# Side-chain swaps in a nanobody against a DUF397 protein

The target is a bacterial DUF397 domain-containing protein: MKYDERACKFNMDTGCVELALQDGRKISIDCTGVEDALDVTMAQRSELDYLIYNDPLGYADLILNGDPEEYLKNAAGSHELED

The starting binder is a 121-residue nanobody (VHH): EVQLVESGGGLVQPGGSLRLSCAASGFTSRISATGWFRQAPGQEREFVAAISPVIVSPDYSDSAEGRFTISRDNAKNTVYLQMNSLKPEDTGVYFCARSENPFGRGGYDVWGQGTQVTVSS

Predicted complex (target, then binder):
């Protein structure tokens, strides 16, 4: 998967993280659909929401290229525990 | 474990339509991609279409675009392939497959047994 890192945004009106691929196609990731499909806990939802609002490119990379279930198992609540 | 069962294949005349079903049983990740592939006699298996619950637009091969529609029914854990305007070159065994990645990148790890589609006058 190749995408233009500068063209990745969260669209609050649609609830999607939108990004452009280098071949010109655009992808919309349904953020609510991801949370519903993964059946996330409250802590896991907070972790995904943190990424969506603060690092939408990292969110997109996780969903498209990574393993979100494994990420959430190991990383859930890590931002909440840091001070 | 995951099992995939295809159905809906058959014999149809050119210009006809068929709807294939891919029913999944066992544990499945709900973000995984489900794809359809086909294999004509004497040819390698080729990609037809894929869908994921988390990506808004399905992906189609050039040969499928405009004629085939992939869709998903999450309540039934079933993915469909509606095939319209069928041509003899669409003849082959159609397989559904599941990938851990929602884009199908990195390959498909679970496969069904296949359903025969024959388009002949």
């Amino acid at each position: 998967m190749k995408y233009d890192e500068r063209a990745c945004k969260f669209n609050m009106d649609t609830g999607c993280v939108e990004l452009a691929l280098q071949d010109g196609r655009k992808i919309s990731i349904d953020c609510t659909g991801v949370e519903d499909a993964l059946d996330v806990t409250m802590a896991q939802r907070s972790e995904l929401d943190y990424l969506i609002y603060n690092d939408p490119l990292g969110y997109a990379d996780l969903i498209l290229n990574g393993d979100p279930e494994e990420y959430l198992k190991n990383a859930a609540g890590s931002h909440e525990l840091e001070d | 474990e995951v099992q995939l069962v295809e159905s809906g294949g058959g014999l149809v005349q050119p210009g006809g339509s068929l709807r294939l079903s891919c029913a999944a049983s066992g544990f499945t990740s709900r973000i995984s991609a489900t794809g359809w592939f086909r294999q004509a006699p004497g040819q390698e298996r080729e990609f037809v279409a894929a869908i994921s619950p988390v990506i808004v637009s399905p992906d189609y091969s050039d040969s499928a675009e405009g004629r085939f529609t992939i869709s998903r029914d999450n309540a039934k854990n079933t993915v469909y392939l509606q095939m319209n305007s069928l041509k003899p070159e669409d003849t082959g065994v159609y397989f559904c497959a599941r990938s851990e990645n929602p884009f199908g990148r990195g390959g498909y790890d679970v496969w069904g047994q296949g359903t025969q589609v024959t388009v002949s006058s």

Numbering is sequential along each chain, with no antibody scheme applied.

The site combines a strand with neighbouring helices. In the binder's CDR2 loop, V54 and V56 form backbone hydrogen bonds with target strand residues D30 and S28, while binder D59 pairs with target R25. CDR1 meets target L38 and P68, and CDR3 reaches target M1, I27 and L64.

All structures and outcomes here are computed by prediction, and none comes from an assay. Each variant is built from, and compared with, the best design so far, called the incumbent.

## 1. S to N at position 29

Once this swap is in CDR1, predicted affinity is about the same. Binder S29 only grazes target E69, and asparagine finds no lasting partner, so little seems to be at stake. Serine stays.

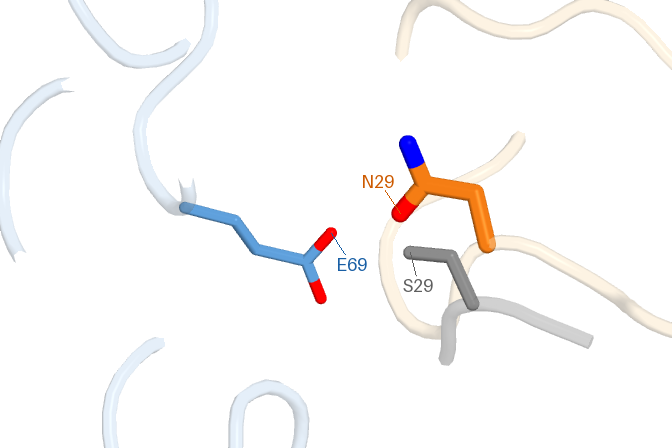
Binder position 29, with the old S in gray, the new N in orange and target E69 in blue. In every panel, a dashed line is a polar contact in that particular model; only those that persist from model to model count as bonds in the text.

## 2. I to L at position 55

This variant is predicted to underperform the incumbent. Binder I55 rests against target I27, whereas the leucine variant cannot be placed reliably. Both side chains are hydrophobic and equal in size, which suggests that branching matters here.

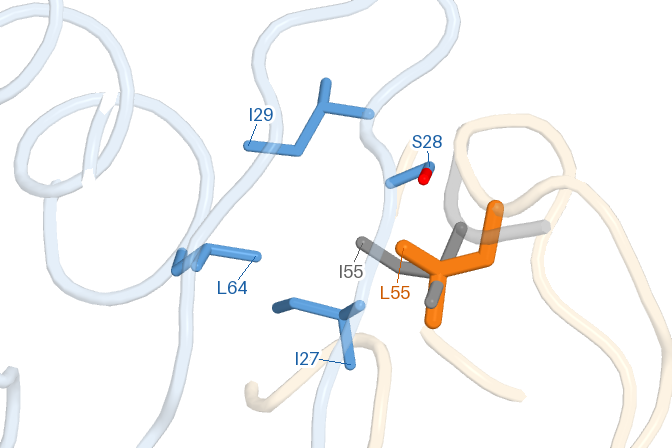
I to L at position 55, with target I27, S28, I29 and L64.

## 3. S to Q at position 29, V to M at 54, I to S at 55

If these swaps are introduced, predicted binding weakens greatly. Binder V54 and I55 ordinarily cover target V34 and I27, but the variant's placement is uncertain. Losing hydrophobic bulk at 55 is a plausible cause, though the three effects cannot be separated.

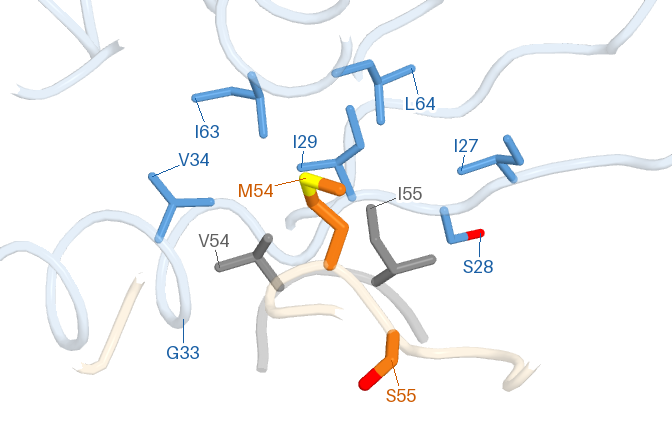
V to M at 54 and I to S at 55, laid onto the earlier pose near target I27, I29 and V34.

## 4. F to W at position 103

Bearing this CDR3 swap, the binder has roughly unchanged predicted strength. Tryptophan keeps phenylalanine's contacts with target M1 and I27 and trades L64 for L21. The patch apparently accepts either aromatic side chain, and phenylalanine stays.

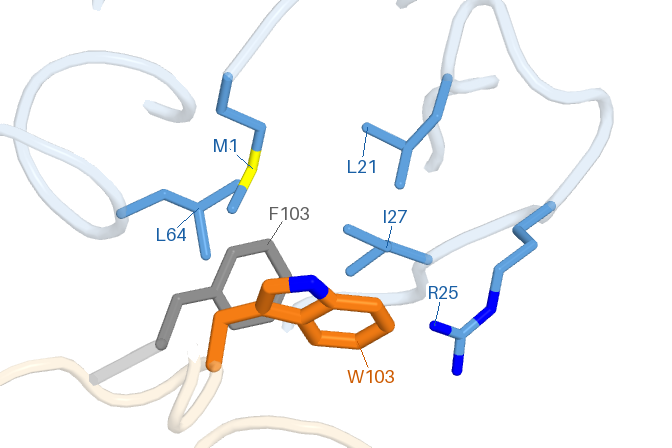
F to W at position 103, with target M1, L21, I27 and L64.

## 5. R to G at position 30

Once glycine is in place, predicted affinity hardly moves. Binder R30 only brushes target D36 and A37. Glycine still brushes A37, and binder R105 gains contact with target M1. The arginine seems dispensable in this background, but the incumbent stands.

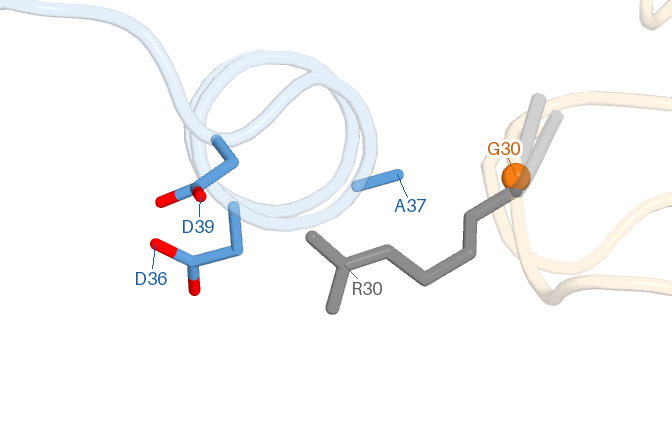
R to G at position 30, with target D36, A37 and D39.

## 6. D to K at position 59

Against the incumbent, this variant ranks lower in predicted binding. Binder D59 forms a salt bridge with target R25. Lysine would replace that attraction with repulsion, a likely explanation, although the variant yields no dependable structure.

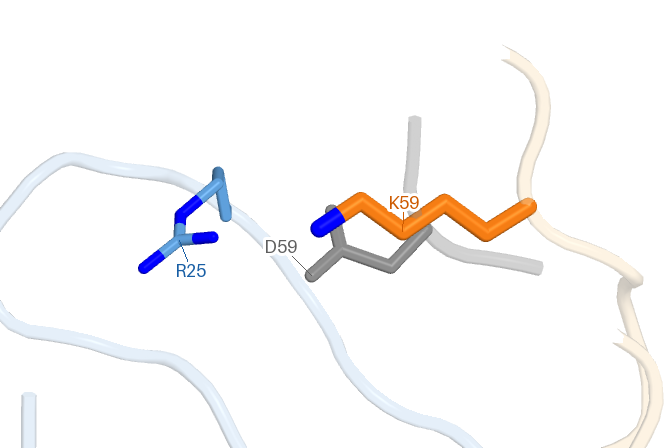
D to K at position 59, with target R25.

## 7. N to Y at position 101

If tyrosine is introduced, predicted binding improves greatly. Binder N101 hydrogen-bonds to the backbone of target L64, whereas Y101 lies against target N65. Binder F103 also shifts from target L64 to L21. Broader packing appears to be worth more than the lost hydrogen bond. This variant becomes the incumbent.

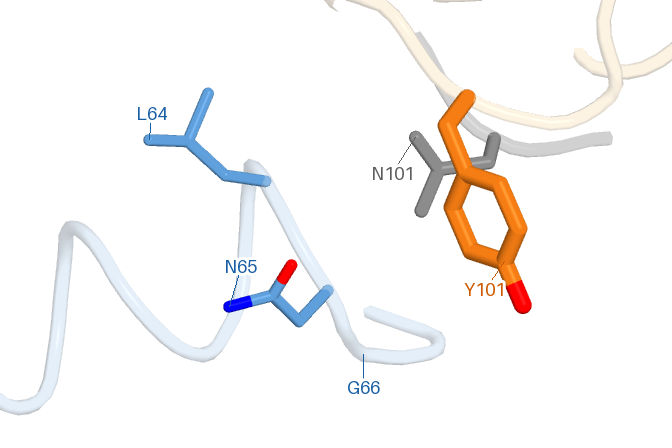
N to Y at position 101, with target L64, N65 and G66.

## 8. I to M at position 31, P to E at 53, G to A at 104

Bearing these swaps, the binder is predicted to bind more strongly. Binder I31 touches target L38 and P68, while the longer, flexible methionine reaches the hydrophobic helix residues V34, L38 and I63. Binder positions 53 and 104 make no persistent contact before or after.

Elsewhere, binder R30 gains a hydrogen bond to the backbone of target D36, and binder R105 settles against target R25. Methionine may contribute, but the other swaps could reshape their loops, so none earns sole credit. All three enter the incumbent.

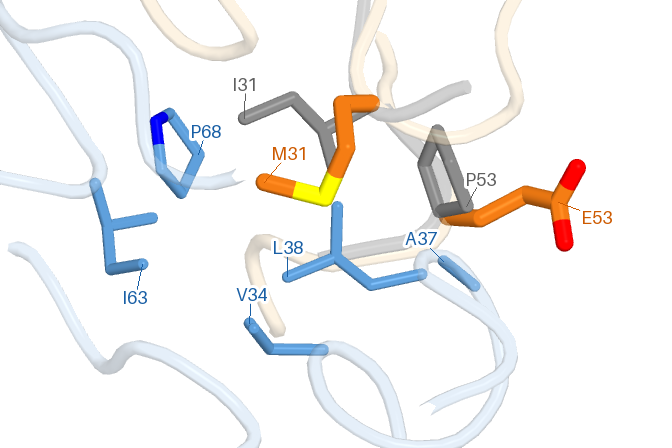
I to M at 31 and P to E at 53, with target V34, L38, I63 and P68.

## 9. Y to R at position 101

Once arginine is in the sequence, expected affinity is about the same. It keeps tyrosine's packing against target N65 and adds hydrogen bonds to the backbone of L64 and N65. Reaching N65 may therefore matter more than having a ring. Tyrosine stays.

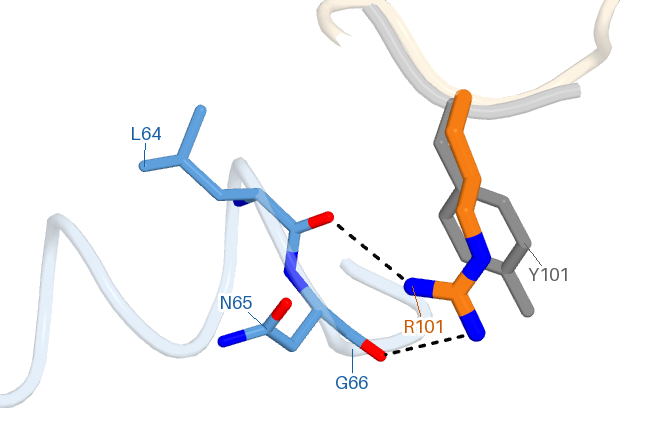
Y to R at position 101, with target L64, N65 and G66.

## 10. R to V at position 30, V to H at 54, R to W at 105

This set falls far below the incumbent in predicted binding. The original side chains meet target D36 and A37, V34, and R25, respectively, and the new contacts are uncertain. Valine cannot supply arginine's hydrogen bond, and either new ring might crowd the interface, but the cause remains unresolved.

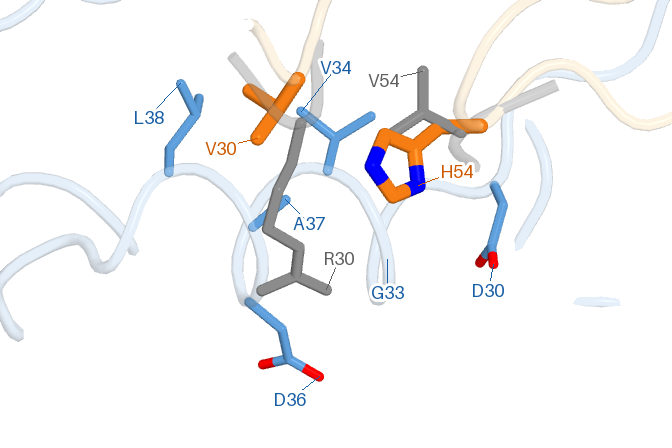
V to H at 54 and R to V at 30, with target D30, V34, D36 and A37.

## 11. D to M at position 59

If methionine is introduced, modelled binding weakens sharply. The salt bridge to target R25 gives way to a glancing contact, and binder M31, Y101 and F103 lose target I63, N65 and L21 as other contacts form. Since neutral and positive replacements both fare worse, the negative charge probably matters.

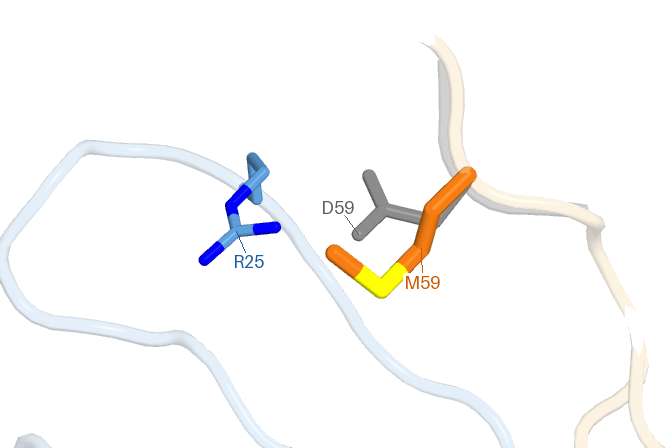
D to M at position 59, with target R25.

## 12. R to A at position 30, V to L at 54, V to T at 56

Bearing these swaps, the binder is predicted to bind far less strongly. Both backbone bonds to the target strand survive, and binder L54 adds contact with target G33. However, alanine loses the hydrogen bond to target D36, and threonine loses packing against target D30. Backbone pairing alone seems insufficient, though no single swap can be blamed.

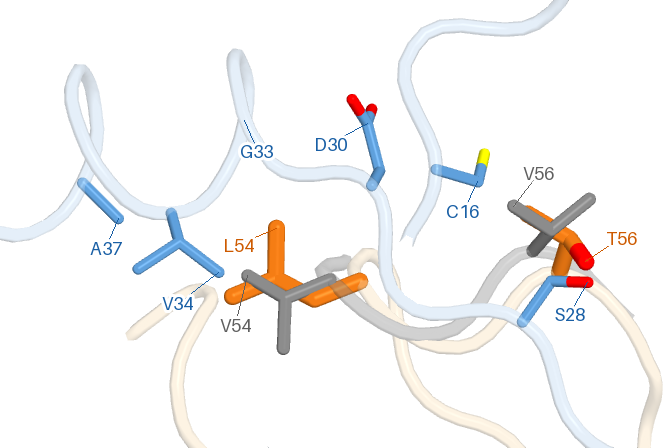
V to L at 54 and V to T at 56, with target S28, D30, G33 and V34.

## 13. V to I at position 56

Once isoleucine is in place, computed affinity is essentially unchanged. It preserves the backbone bond to target S28 and the packing against S28 and D30, and also reaches C16. Both residues are beta-branched and hydrophobic, which probably suits this strand pairing. Valine stays.

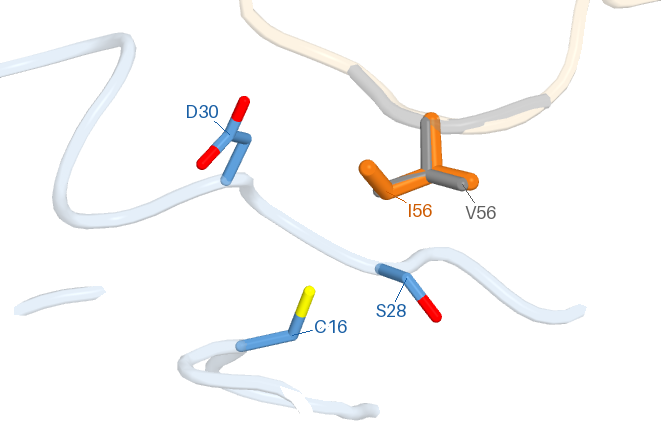
V to I at position 56, with target C16, S28 and D30.

## 14. F to K at position 103

This variant is predicted to trail the incumbent by a wide margin. Binder F103 sits against target L21, R25 and I27, whereas lysine merely skims L64 and G66. Binder Y101 and R105 lose their packing too. A positive charge is presumably a poor match for a hydrophobic patch bordered by arginine.

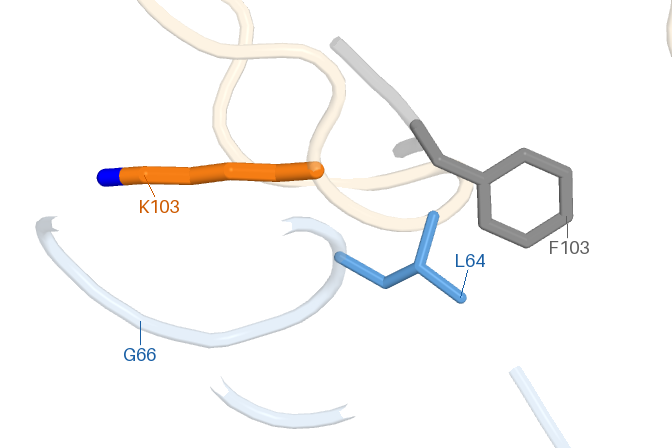
F to K at position 103, with the old binder laid onto the new pose near target L64 and G66.

## 15. R to S at position 30, V to Q at 56, R to V at 105

If these swaps are introduced, predicted binding drops steeply. The original residues engage target D36 and A37, S28 and D30, and R25, respectively. Polar glutamine may suit the strand less well than valine, but without a trustworthy placement the contacts cannot explain the loss.

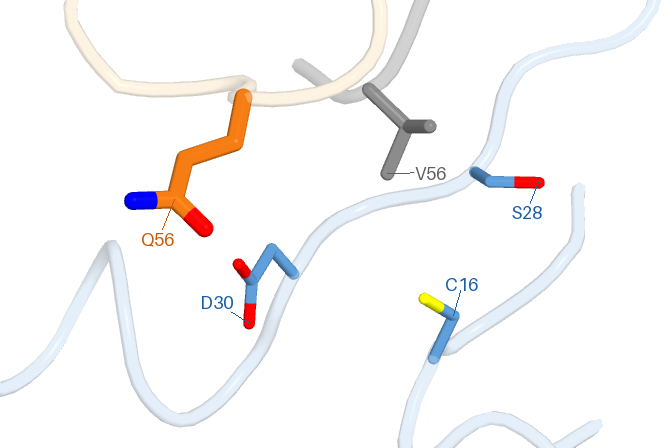
V to Q at position 56, with target C16, S28 and D30.

## 16. M to L at position 31, Y to R at 101, R to S at 105

Bearing this set, the binder has weaker predicted binding. Leucine keeps target L38 but loses V34 and I63, while serine leaves target R25 and hydrogen-bonds to N65. Arginine at 101 is tolerated alone, which points toward the other swaps or their combination with it.

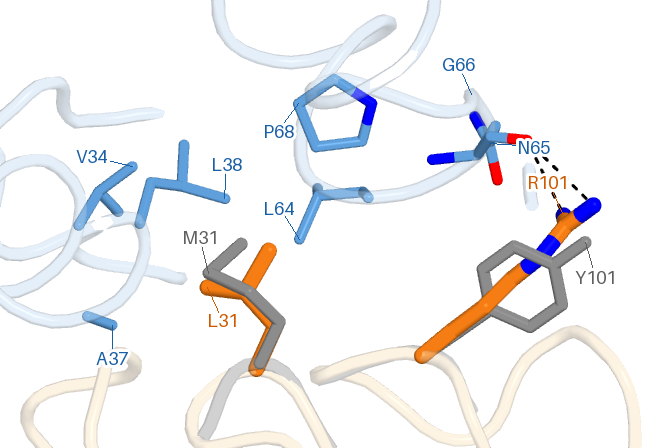
M to L at 31 and Y to R at 101, with target V34, L38, L64 and N65.

## 17. S to I at position 57

Once this swap is in CDR2, predicted affinity is higher. Serine has no stable target contact, whereas isoleucine leans on target S28. Binder M31 meanwhile trades target I63 for A37. A beta-branched side chain plausibly adds packing and steadies the paired strand. This variant becomes the incumbent.

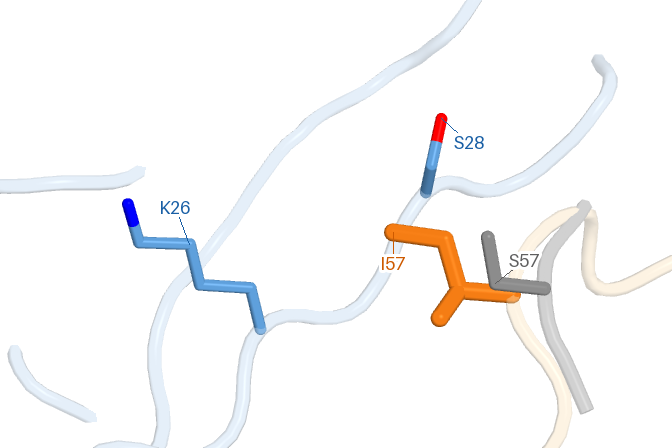
S to I at position 57, with target K26 and S28.

## What this target wants from a binder

The best design overall is variant 17: EVQLVESGGGLVQPGGSLRLSCAASGFTSRMSATGWFRQAPGQEREFVAAISEVIVIPDYSDSAEGRFTISRDNAKNTVYLQMNSLKPEDTGVYFCARSEYPFARGGYDVWGQGTQVTVSS

It carries M31, E53, I57, Y101 and A104. Its interface is modelled with confidence, and its predicted binding is far better than that of the start.

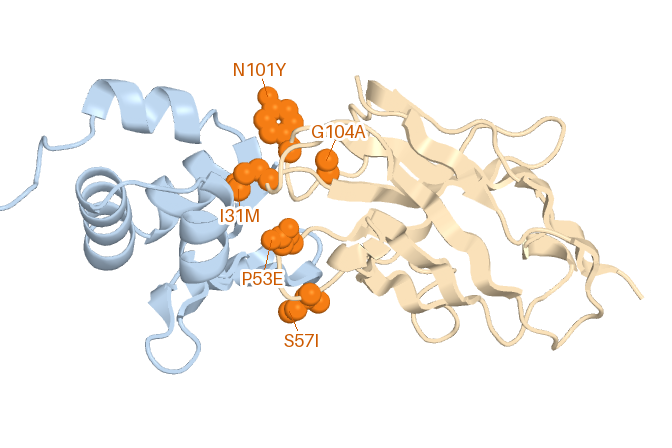
The final complex, with the target pale blue, the binder pale orange and side chains that differ from the start as orange spheres.

Along the target strand, the predictions favor backbone pairing supported by beta-branched hydrophobic binder residues: valine at 54, isoleucine at 55 and 57, and either at 56. They also favor aspartate at 59, facing target R25, and an aromatic ring at 103, over target L21 and I27.

Near the helices, they favor tyrosine or arginine at binder position 101, although Y101 is not among the final model's steady contacts. Binder M31 covers target V34, A37 and L38 while binder R30 bonds to the backbone of target D36, but the support for both comes from combined swaps.

The predictions argue against removing the negative charge at binder position 59, putting lysine at 103, or exchanging I55 even for leucine. Combined changes to R30 and either V54 or V56 also fare poorly.